The C-terminal domain of the sporulation initiation factor Spo0A, from Bacillota, poses a mixed chemical problem: its binding site sets greasy helical surfaces beside both acidic and basic side chains. A nanobody must cover the first while accommodating the second. Every structure and binding effect described here comes from computation, not experiment.

Target: MTKTERTIYALVGPVRYNTLSFSLAIDTAMELLFVRKIAMDDIRVTRDIYAPTAARLGKTTTAVSRQIVRLCNLCWDTMQDTGEVEQYIGKPIRDLRAPNEMIFYLAFFVHFDQPFYRVVQNVPALLF

Starting nanobody: EVQLVESGGGLVQPGGSLRLSCAASGFTISNAFMSWVRQAPGKGLEWVSYISDDSSIINYADSVKGRFTISRDNSKNTLYLQMNSLRAEDTASYYCARVNIAQLSVDVWGQGTLVTVSS

Backbone model:
């Protein structure tokens, strides 16, 4: 299992649903952010994540995006139910602004082994 | 094209106030991590303030804490710096900056606006 697959399994457990599109979407986000150095605000999720994932799987972008959104919502609901929002995200956020934010939270968590908001609170000291 | 354009700089007396604006185009500041950075004449860059994408993390350099306030208005796609109790040592060019949090760096700079604090 990849690091991303292990993280999904640790969060939501053994699910019967195919998680491959979600794992690939998170890995694609990590490639864009940390290898290609594209700023998060410049990433267009449908164009840059869903469409390439769909192409790899031989599926439509619509089918892939709906599957990924369902798994984003499952991760969010599970984090809330288990009290793990702060563990994975780094602060006790009340809601997601959009389901696709989960892709970026998990991309940061997988890459840094730290929750997103713990990483970003160090930005001022690291800029200068 | 991604751009940041600062305005609101000028000449002000010590103890005075100014509000700097930074108009963003080519991206939406509501999902962006933003900063103000200044450069005094003949000196290096100095970080001033930082605001996270949802405004839940706001930080200031010790030199401005209590006097300066960073904010954003997402409906106008604009970042602000309210500067109160200005001092001569606040004289600098003030730059608006977009932060790339994945790379822990600035990826978009404005052209700057000059603030001069003198009698």
């Amino acid at each position: 299992m990849t690091k991303t697959e292990r993280t999904i399994y640790a969060l939501v457990g053994p699910v019967r649903y195919n998680t491959l599109s979600f794992s690939l979407a998170i890995d694609t986000a990590m490639e864009l952010l940390f290898v290609r150095k594209i700023a998060m605000d410049d990433i267009r999720v449908t164009r840059d994540i869903y469409a390439p994932t769909a192409a790899r799987l031989g599926k439509t972008t619509t089918a892939v995006s709906r599957q990924i959104v369902r798994l984003c919502n499952l991760c969010w609901d599970t984090m809330q139910d288990t009290g793990e929002v702060e563990q994975y995200i780094g602060k006790p956020i009340r809601d997601l602004r959009a389901p696709n934010e989960m892709i970026f939270y998990l991309a940061f968590f997988v890459h840094f082994d730290q929750p997103f908001y713990r990483v970003v609170q160090n930005v001022p000291a690291l800029l200068f | 094209e991604v751009q940041l354009v600062e305005s609101g700089g000028g000449l002000v007396q010590p103890g005075g106030s100014l509000r700097l604006s930074c108009a963003a185009s080519g991206f939406t500041i509501s999902n962006a991590f933003m900063s103000w950075v200044r450069q005094a004449p003949g000196k290096g860059l100095e970080w001033v303030s930082y605001i996270s994408d949802d405004s839940s993390i706001i930080n200031y350099a010790d030199s401005v804490k209590g006097r300066f306030t960073i904010s954003r208005d997402n409906s106008k796609n604009t970042l602000y710096l309210q500067m109160n109790s200005l001092r001569a040592e606040d004289t600098a060019s003030y730059y608006c900056a977009r932060v790339n949090i994945a790379q822990l760096s600035v990826d978009v700079w404005g052209q700057g606006t000059l603030v001069t604090v003198s009698s």

Numbering runs sequentially along each chain, not by an antibody scheme. Each step alters the parent sequence, the best nanobody so far. Substitutions are always in the nanobody, and target residues are identified as such.

## Step 1: positions 31 and 56

Q: Asn31 in CDR1 grazes the target's Asp41 and Arg97, while Ser56 in CDR2 hydrogen-bonds to its Lys91. What follows from changing asparagine 31 to tyrosine and serine 56 to aspartate?

A: The pair is predicted to boost binding and enters the parent sequence. Tyr31 rests against the target's Arg97, and Asp56 forms a salt bridge with its Lys91. Rings and carboxylates both suit basic side chains, so either could be responsible.

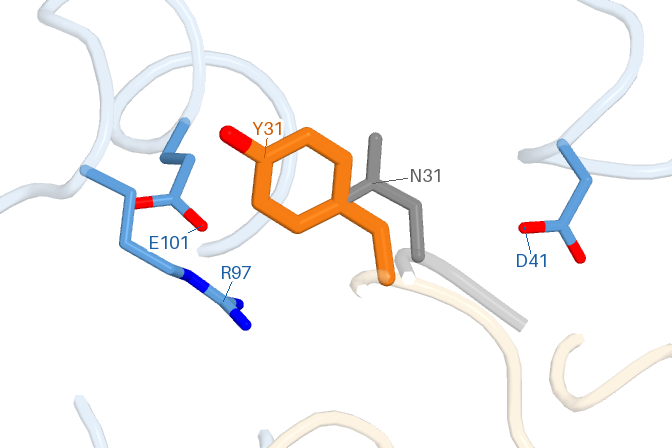
Asparagine 31 to tyrosine, with the old side chain gray, the new one orange, and the target's Asp41, Arg97 and Glu101 blue. These views use one predicted model apiece and draw its polar contacts as dashes; the discussion ignores those that don't recur across predictions.

## Step 2: positions 31 and 98

Q: Tyr31 lies against the target's Arg97, and Arg98 in CDR3 forms salt bridges with its Asp41 and Asp42. How do tyrosine 31 to glutamate and arginine 98 to valine fare?

A: Predicted binding is much weaker, and no reliable complex emerges. Losing the salt bridges while adding negative charge nearby is a plausible cause.

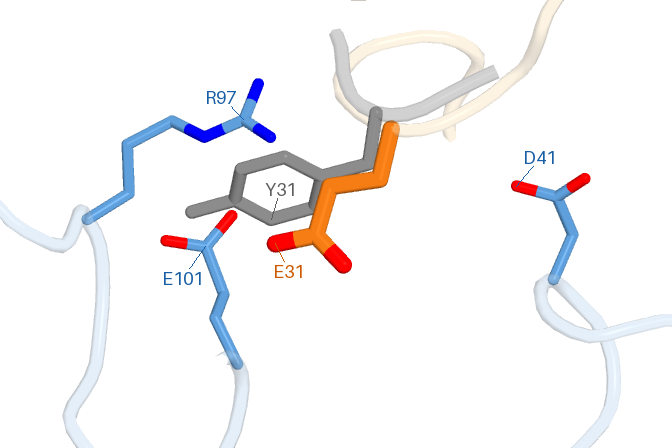
Tyrosine 31 to glutamate, overlaid on the parent's pose near the target's Asp41, Arg97 and Glu101.

## Step 3: positions 53 and 59

Q: In CDR2, Asp53 pairs with the target's Arg97 and hydrogen-bonds to its Tyr117, though close to its Glu101. Asn59 touches the target's Pro124. What about aspartate 53 to tryptophan with asparagine 59 to tryptophan?

A: The calculation strongly disfavors them. Trp53 meets the target's Met40, Arg97 and Phe116, while Trp59 stays on its Pro124. The added packing apparently cannot replace Asp53's polar bonds, although either tryptophan could do harm.

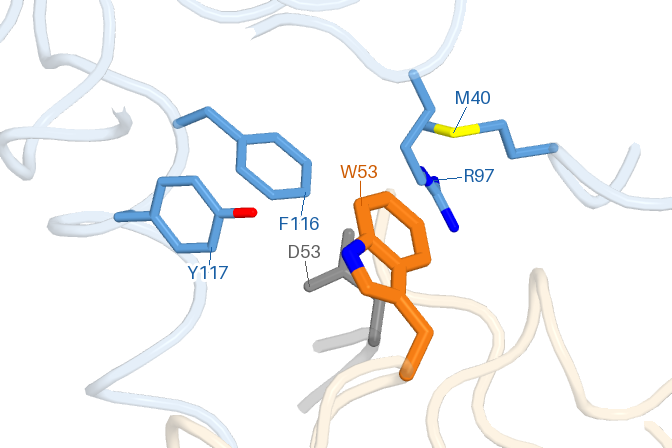
Aspartate 53 to tryptophan, beside the target's Met40, Arg97, Phe116 and Tyr117.

## Step 4: position 101

Q: Ile101 in CDR3 sits against the target's Phe108 and Val120. What does isoleucine 101 to valine do?

A: This variant is a better predicted binder and becomes the parent sequence. Valine keeps both contacts, while Val99 leaves the target's Leu127. The contacts do not explain the gain; perhaps the smaller side chain fits more comfortably.

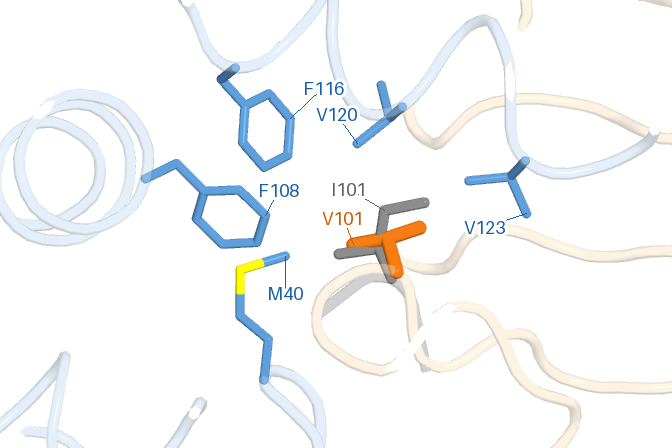
Isoleucine 101 to valine, among the target's Met40, Phe108, Phe116, Val120 and Val123.

## Step 5: position 30

Q: Ser30 in CDR1 only brushes the target's Arg97. What is the effect of serine 30 to arginine?

A: Predicted binding is essentially unchanged, so the parent sequence stays. Arg30 hydrogen-bonds to the target's Arg97 through its backbone, which needs no particular side chain.

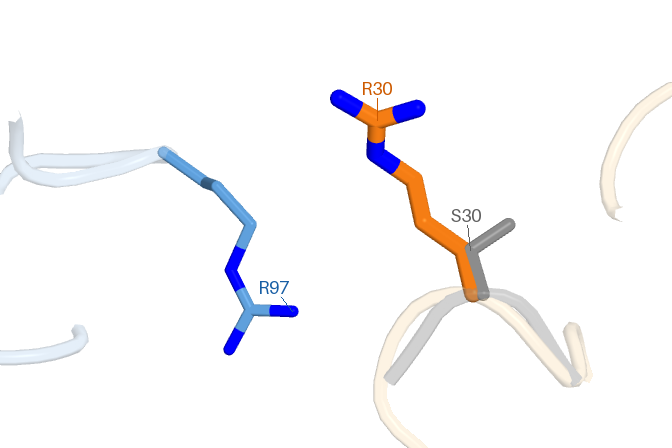
Serine 30 to arginine, next to the target's Arg97.

## Step 6: position 53

Q: Asp53 has a salt bridge to the target's Arg97, a hydrogen bond to its Tyr117 and a like-charged neighbor in its Glu101. How does aspartate 53 to glutamine compare?

A: It is predicted to diminish binding sharply. Gln53 keeps the hydrogen bond but loses the salt bridge. Tryptophan lost that bridge too, suggesting that the charge pair outweighs any repulsion.

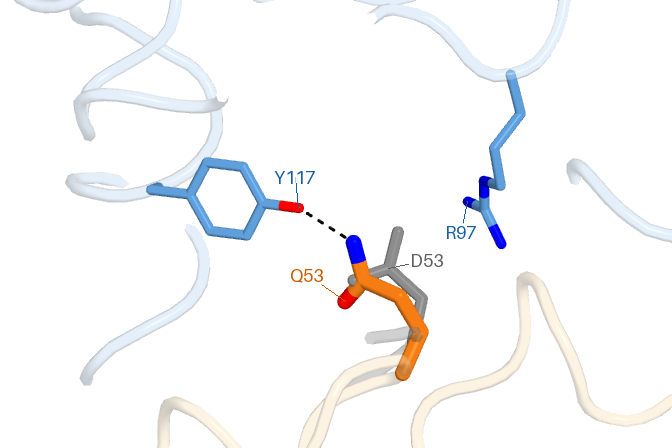
Aspartate 53 to glutamine, with the target's Arg97 and Tyr117.

## Step 7: positions 33 and 104

Q: Phe33 in CDR1 contacts the target's Phe116 and Val120, while Leu104 in CDR3 scarcely reaches its Leu127. What comes of phenylalanine 33 to isoleucine and leucine 104 to proline?

A: The combination is computed to be favorable, and both join the parent sequence. Ile33 retains the target's Val120 and Pro104 meets its Val123. Ser35, Tyr50 and Ile57 also gain packing. Less bulk may let the surfaces settle together, or proline may steady the loop; the effects cannot be separated.

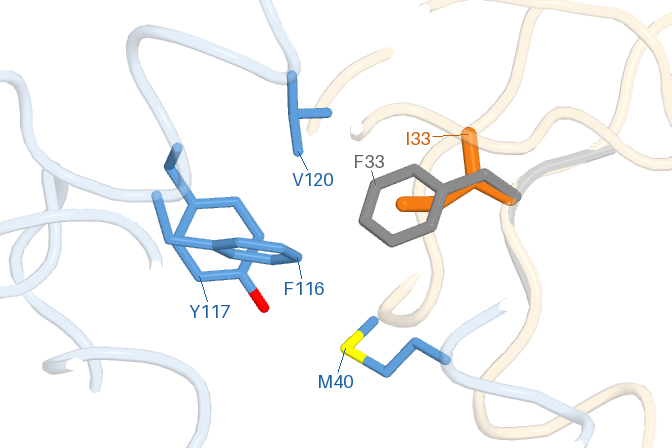
Phenylalanine 33 to isoleucine, near the target's Met40, Phe116, Tyr117 and Val120.

## Step 8: positions 30 and 54

Q: Ser30's backbone now bonds to the target's Arg97, and Asp54 in CDR2 pairs with its Lys91. What happens with serine 30 to asparagine and aspartate 54 to alanine?

A: The calculation is roughly indifferent, and neither is kept. The backbone bond survives, but Ala54 hardly reaches the lysine. Asp56 still pairs with it, which may make a second acid dispensable.

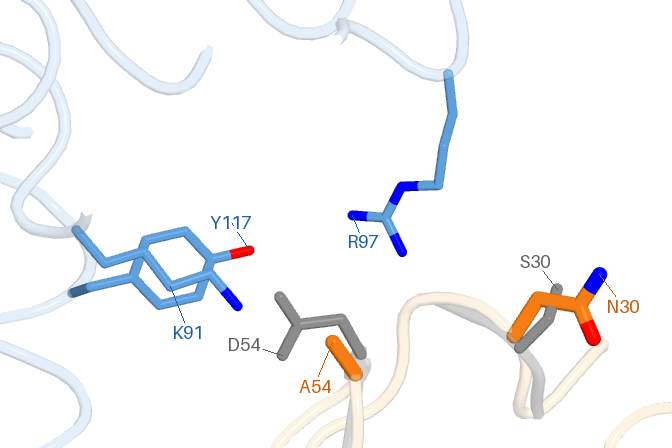
Aspartate 54 to alanine and serine 30 to asparagine, with the target's Lys91, Arg97 and Tyr117.

## Step 9: positions 57 and 101

Q: Ile57 in CDR2 touches the target's Tyr117 and Gln121, and Val101 its Phe108, Val120 and Val123. How do isoleucine 57 to methionine and valine 101 to phenylalanine perform?

A: They give a far poorer predicted binder. Both keep their partners and Met57 adds the target's Val120, but Tyr50 loses its hydrogen bond and packing there. Phe101 may wedge the surfaces apart, consistent with valine outdoing isoleucine, though methionine could contribute.

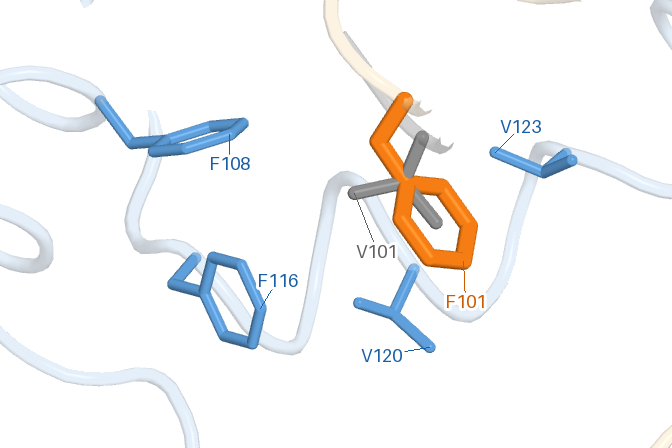
Valine 101 to phenylalanine, among the target's Phe108, Phe116, Val120 and Val123.

## Step 10: position 102

Q: Ala102 in CDR3 touches the target's Phe34 and Phe108. What does alanine 102 to tryptophan bring?

A: The substitution is computed to be highly unfavorable, with no dependable binding geometry. A space that suits a methyl group probably cannot hold an indole, even with aromatic neighbors.

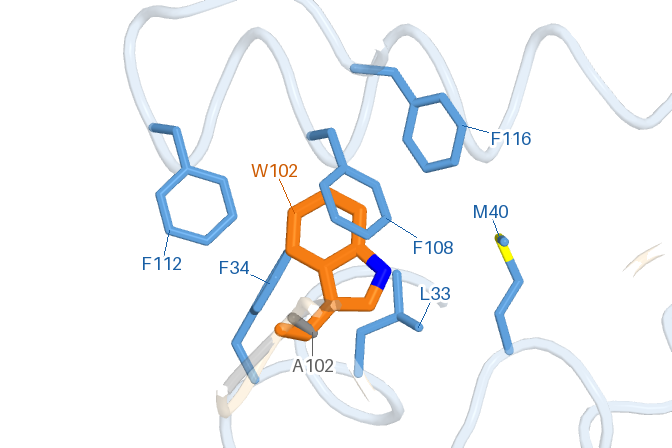
Alanine 102 to tryptophan, overlaid on the parent's pose among the target's Leu33, Phe34, Met40, Phe108, Phe112 and Phe116.

## Step 11: position 50

Q: Tyr50 in CDR2 hydrogen-bonds to the backbone of the target's Val120 and covers its Val120, Val123 and Pro124. What results from tyrosine 50 to glycine?

A: Predicted binding is weaker. Glycine makes no lasting contact, and Ser35 and Val106 lose the target's Phe128. Tyrosine seems both to grip the helix and to support neighboring packing.

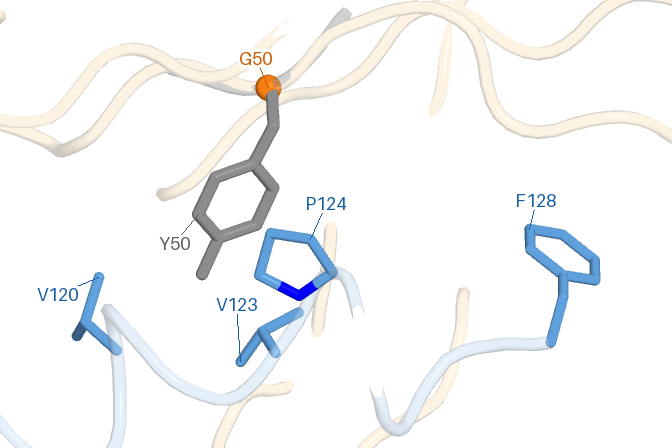
Tyrosine 50 to glycine, with the target's Val120, Val123, Pro124 and Phe128.

## Step 12: positions 98 and 99

Q: Arg98 bridges the target's Asp41 and Asp42, while Val99 skims its Val123 and Leu127. What about arginine 98 to leucine with valine 99 to glutamine?

A: The pair is heavily disfavored by the calculation, and its placement is uncertain. Leucine cannot balance the aspartates, and glutamine brings polarity toward a greasy surface; either may matter.

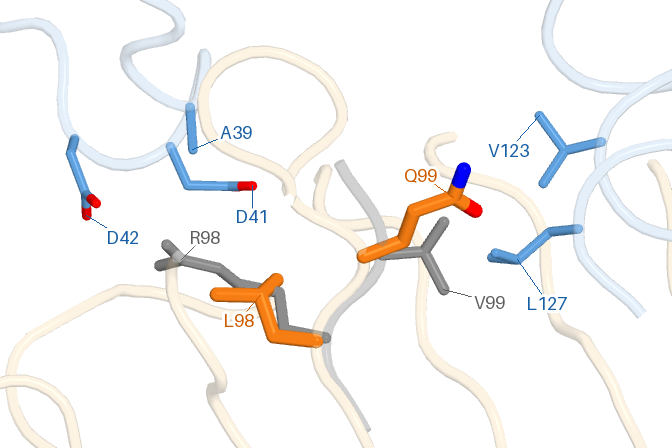
Arginine 98 to leucine and valine 99 to glutamine, overlaid on the parent's pose near the target's Ala39, Asp41, Asp42, Val123 and Leu127.

## Step 13: position 32

Q: Ala32 in CDR1 makes only glancing contact with the target's Asp41. How does alanine 32 to aspartate fare?

A: Predicted binding is far weaker, and no trustworthy complex forms. The new carboxylate probably repels that aspartate or crowds a tight spot.

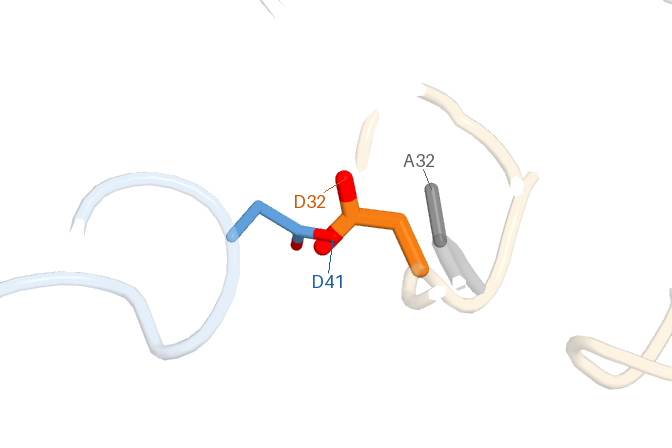
Alanine 32 to aspartate, overlaid on the parent's pose beside the target's Asp41.

## Step 14: positions 35 and 56

Q: Ser35 in CDR1 touches the target's Phe128, and Asp56 pairs with its Lys91. What follows from serine 35 to proline and aspartate 56 to serine?

A: Together they are predicted to diminish binding greatly. Ser56 trades the salt bridge for a hydrogen bond, Pro35 holds no stable contact, and Arg98 loses its bridge to the target's Asp41. Proline may distort the nanobody's strand, but its effect is not isolated.

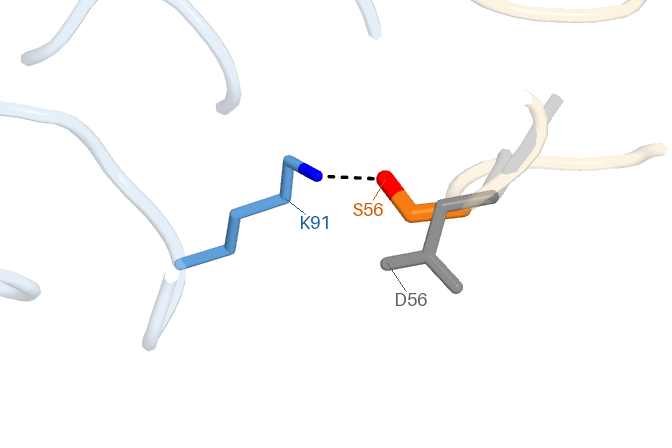
Aspartate 56 to serine, beside the target's Lys91.

## Step 15: position 98

Q: Arg98 lies against the target's Asp41 and pairs with both Asp41 and Asp42. What does arginine 98 to phenylalanine do?

A: This is a much poorer predicted binder, without a credible docked arrangement. The lone substitution echoes the valine and leucine variants, suggesting that the acidic patch needs a positive partner.

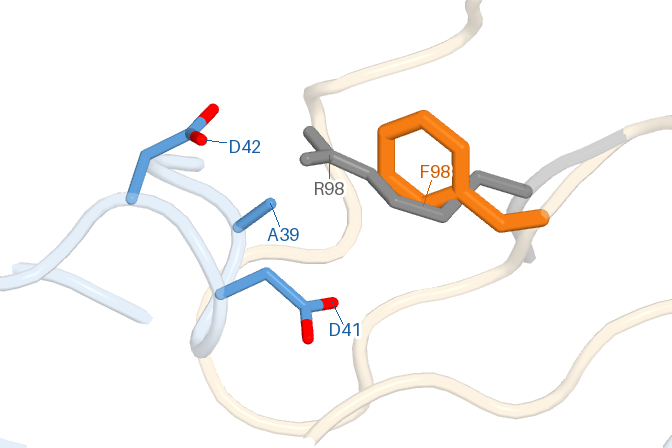
Arginine 98 to phenylalanine, overlaid on the parent's pose near the target's Ala39, Asp41 and Asp42.

## Step 16: positions 99 and 103

Q: Val99 lightly touches the target's Val123 and Leu127. Gln103, also in CDR3, hydrogen-bonds to the backbone of the target's Leu33 and leans on its Lys37. How do valine 99 to phenylalanine and glutamine 103 to leucine compare?

A: The calculation strongly disfavors them and finds no convincing complex. Leucine lacks a hydrogen-bonding side chain and phenylalanine may crowd the loop, so the cause is unresolved.

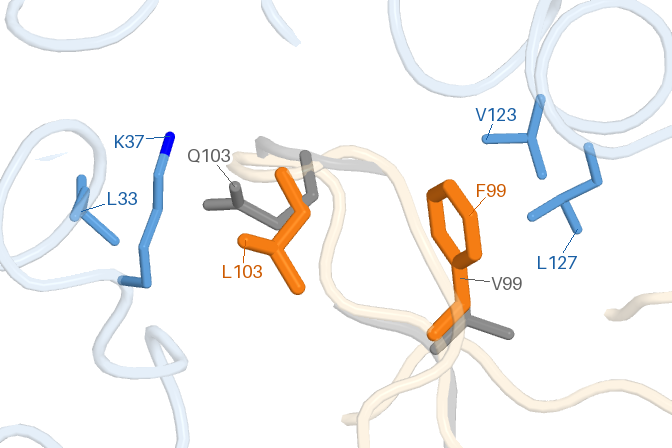
Valine 99 to phenylalanine and glutamine 103 to leucine, with the target's Leu33, Lys37, Val123 and Leu127.

## What the predictions favor

The best design comes from step 7 and carries Tyr31, Ile33, Asp56, Val101 and Pro104. Its predicted binding is much stronger than the starting nanobody's, with a confidently modelled interface.

Final nanobody: EVQLVESGGGLVQPGGSLRLSCAASGFTISYAIMSWVRQAPGKGLEWVSYISDDSDIINYADSVKGRFTISRDNSKNTLYLQMNSLRAEDTASYYCARVNVAQPSVDVWGQGTLVTVSS

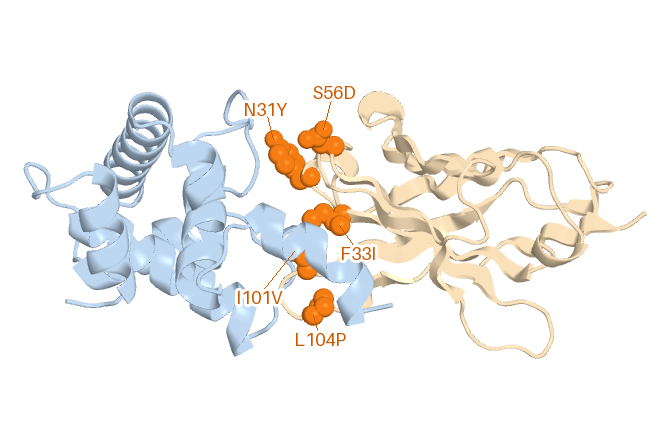
The final complex, with the target pale blue, the nanobody pale orange, and side chains that differ from the start as orange spheres.

The predictions favor matched charges: arginine at nanobody position 98 for the target's Asp41 and Asp42, and aspartate at 53 for its Arg97. Tyr31 and Asp56 are favored as a pair, while positions 30 and 54 appear tolerant.

On the target's hydrophobic face, around Phe34, Phe108, Val120 and Val123, they favor compact nanobody side chains: Val101, Ala102, and Ile33 together with Pro104. Tyr50 supplies a useful ring and hydrogen bond, and framework residues Val37 and Trp47 cover the target's Phe128.

In the nanobody, the calculations argue against removing the charge at 53 or 98, placing an acid at 32, stripping the ring from 50, or adding bulk at 102 and probably 101. Proline at 35 and the loss of Gln103 are also suspect, though each is tested only alongside another substitution.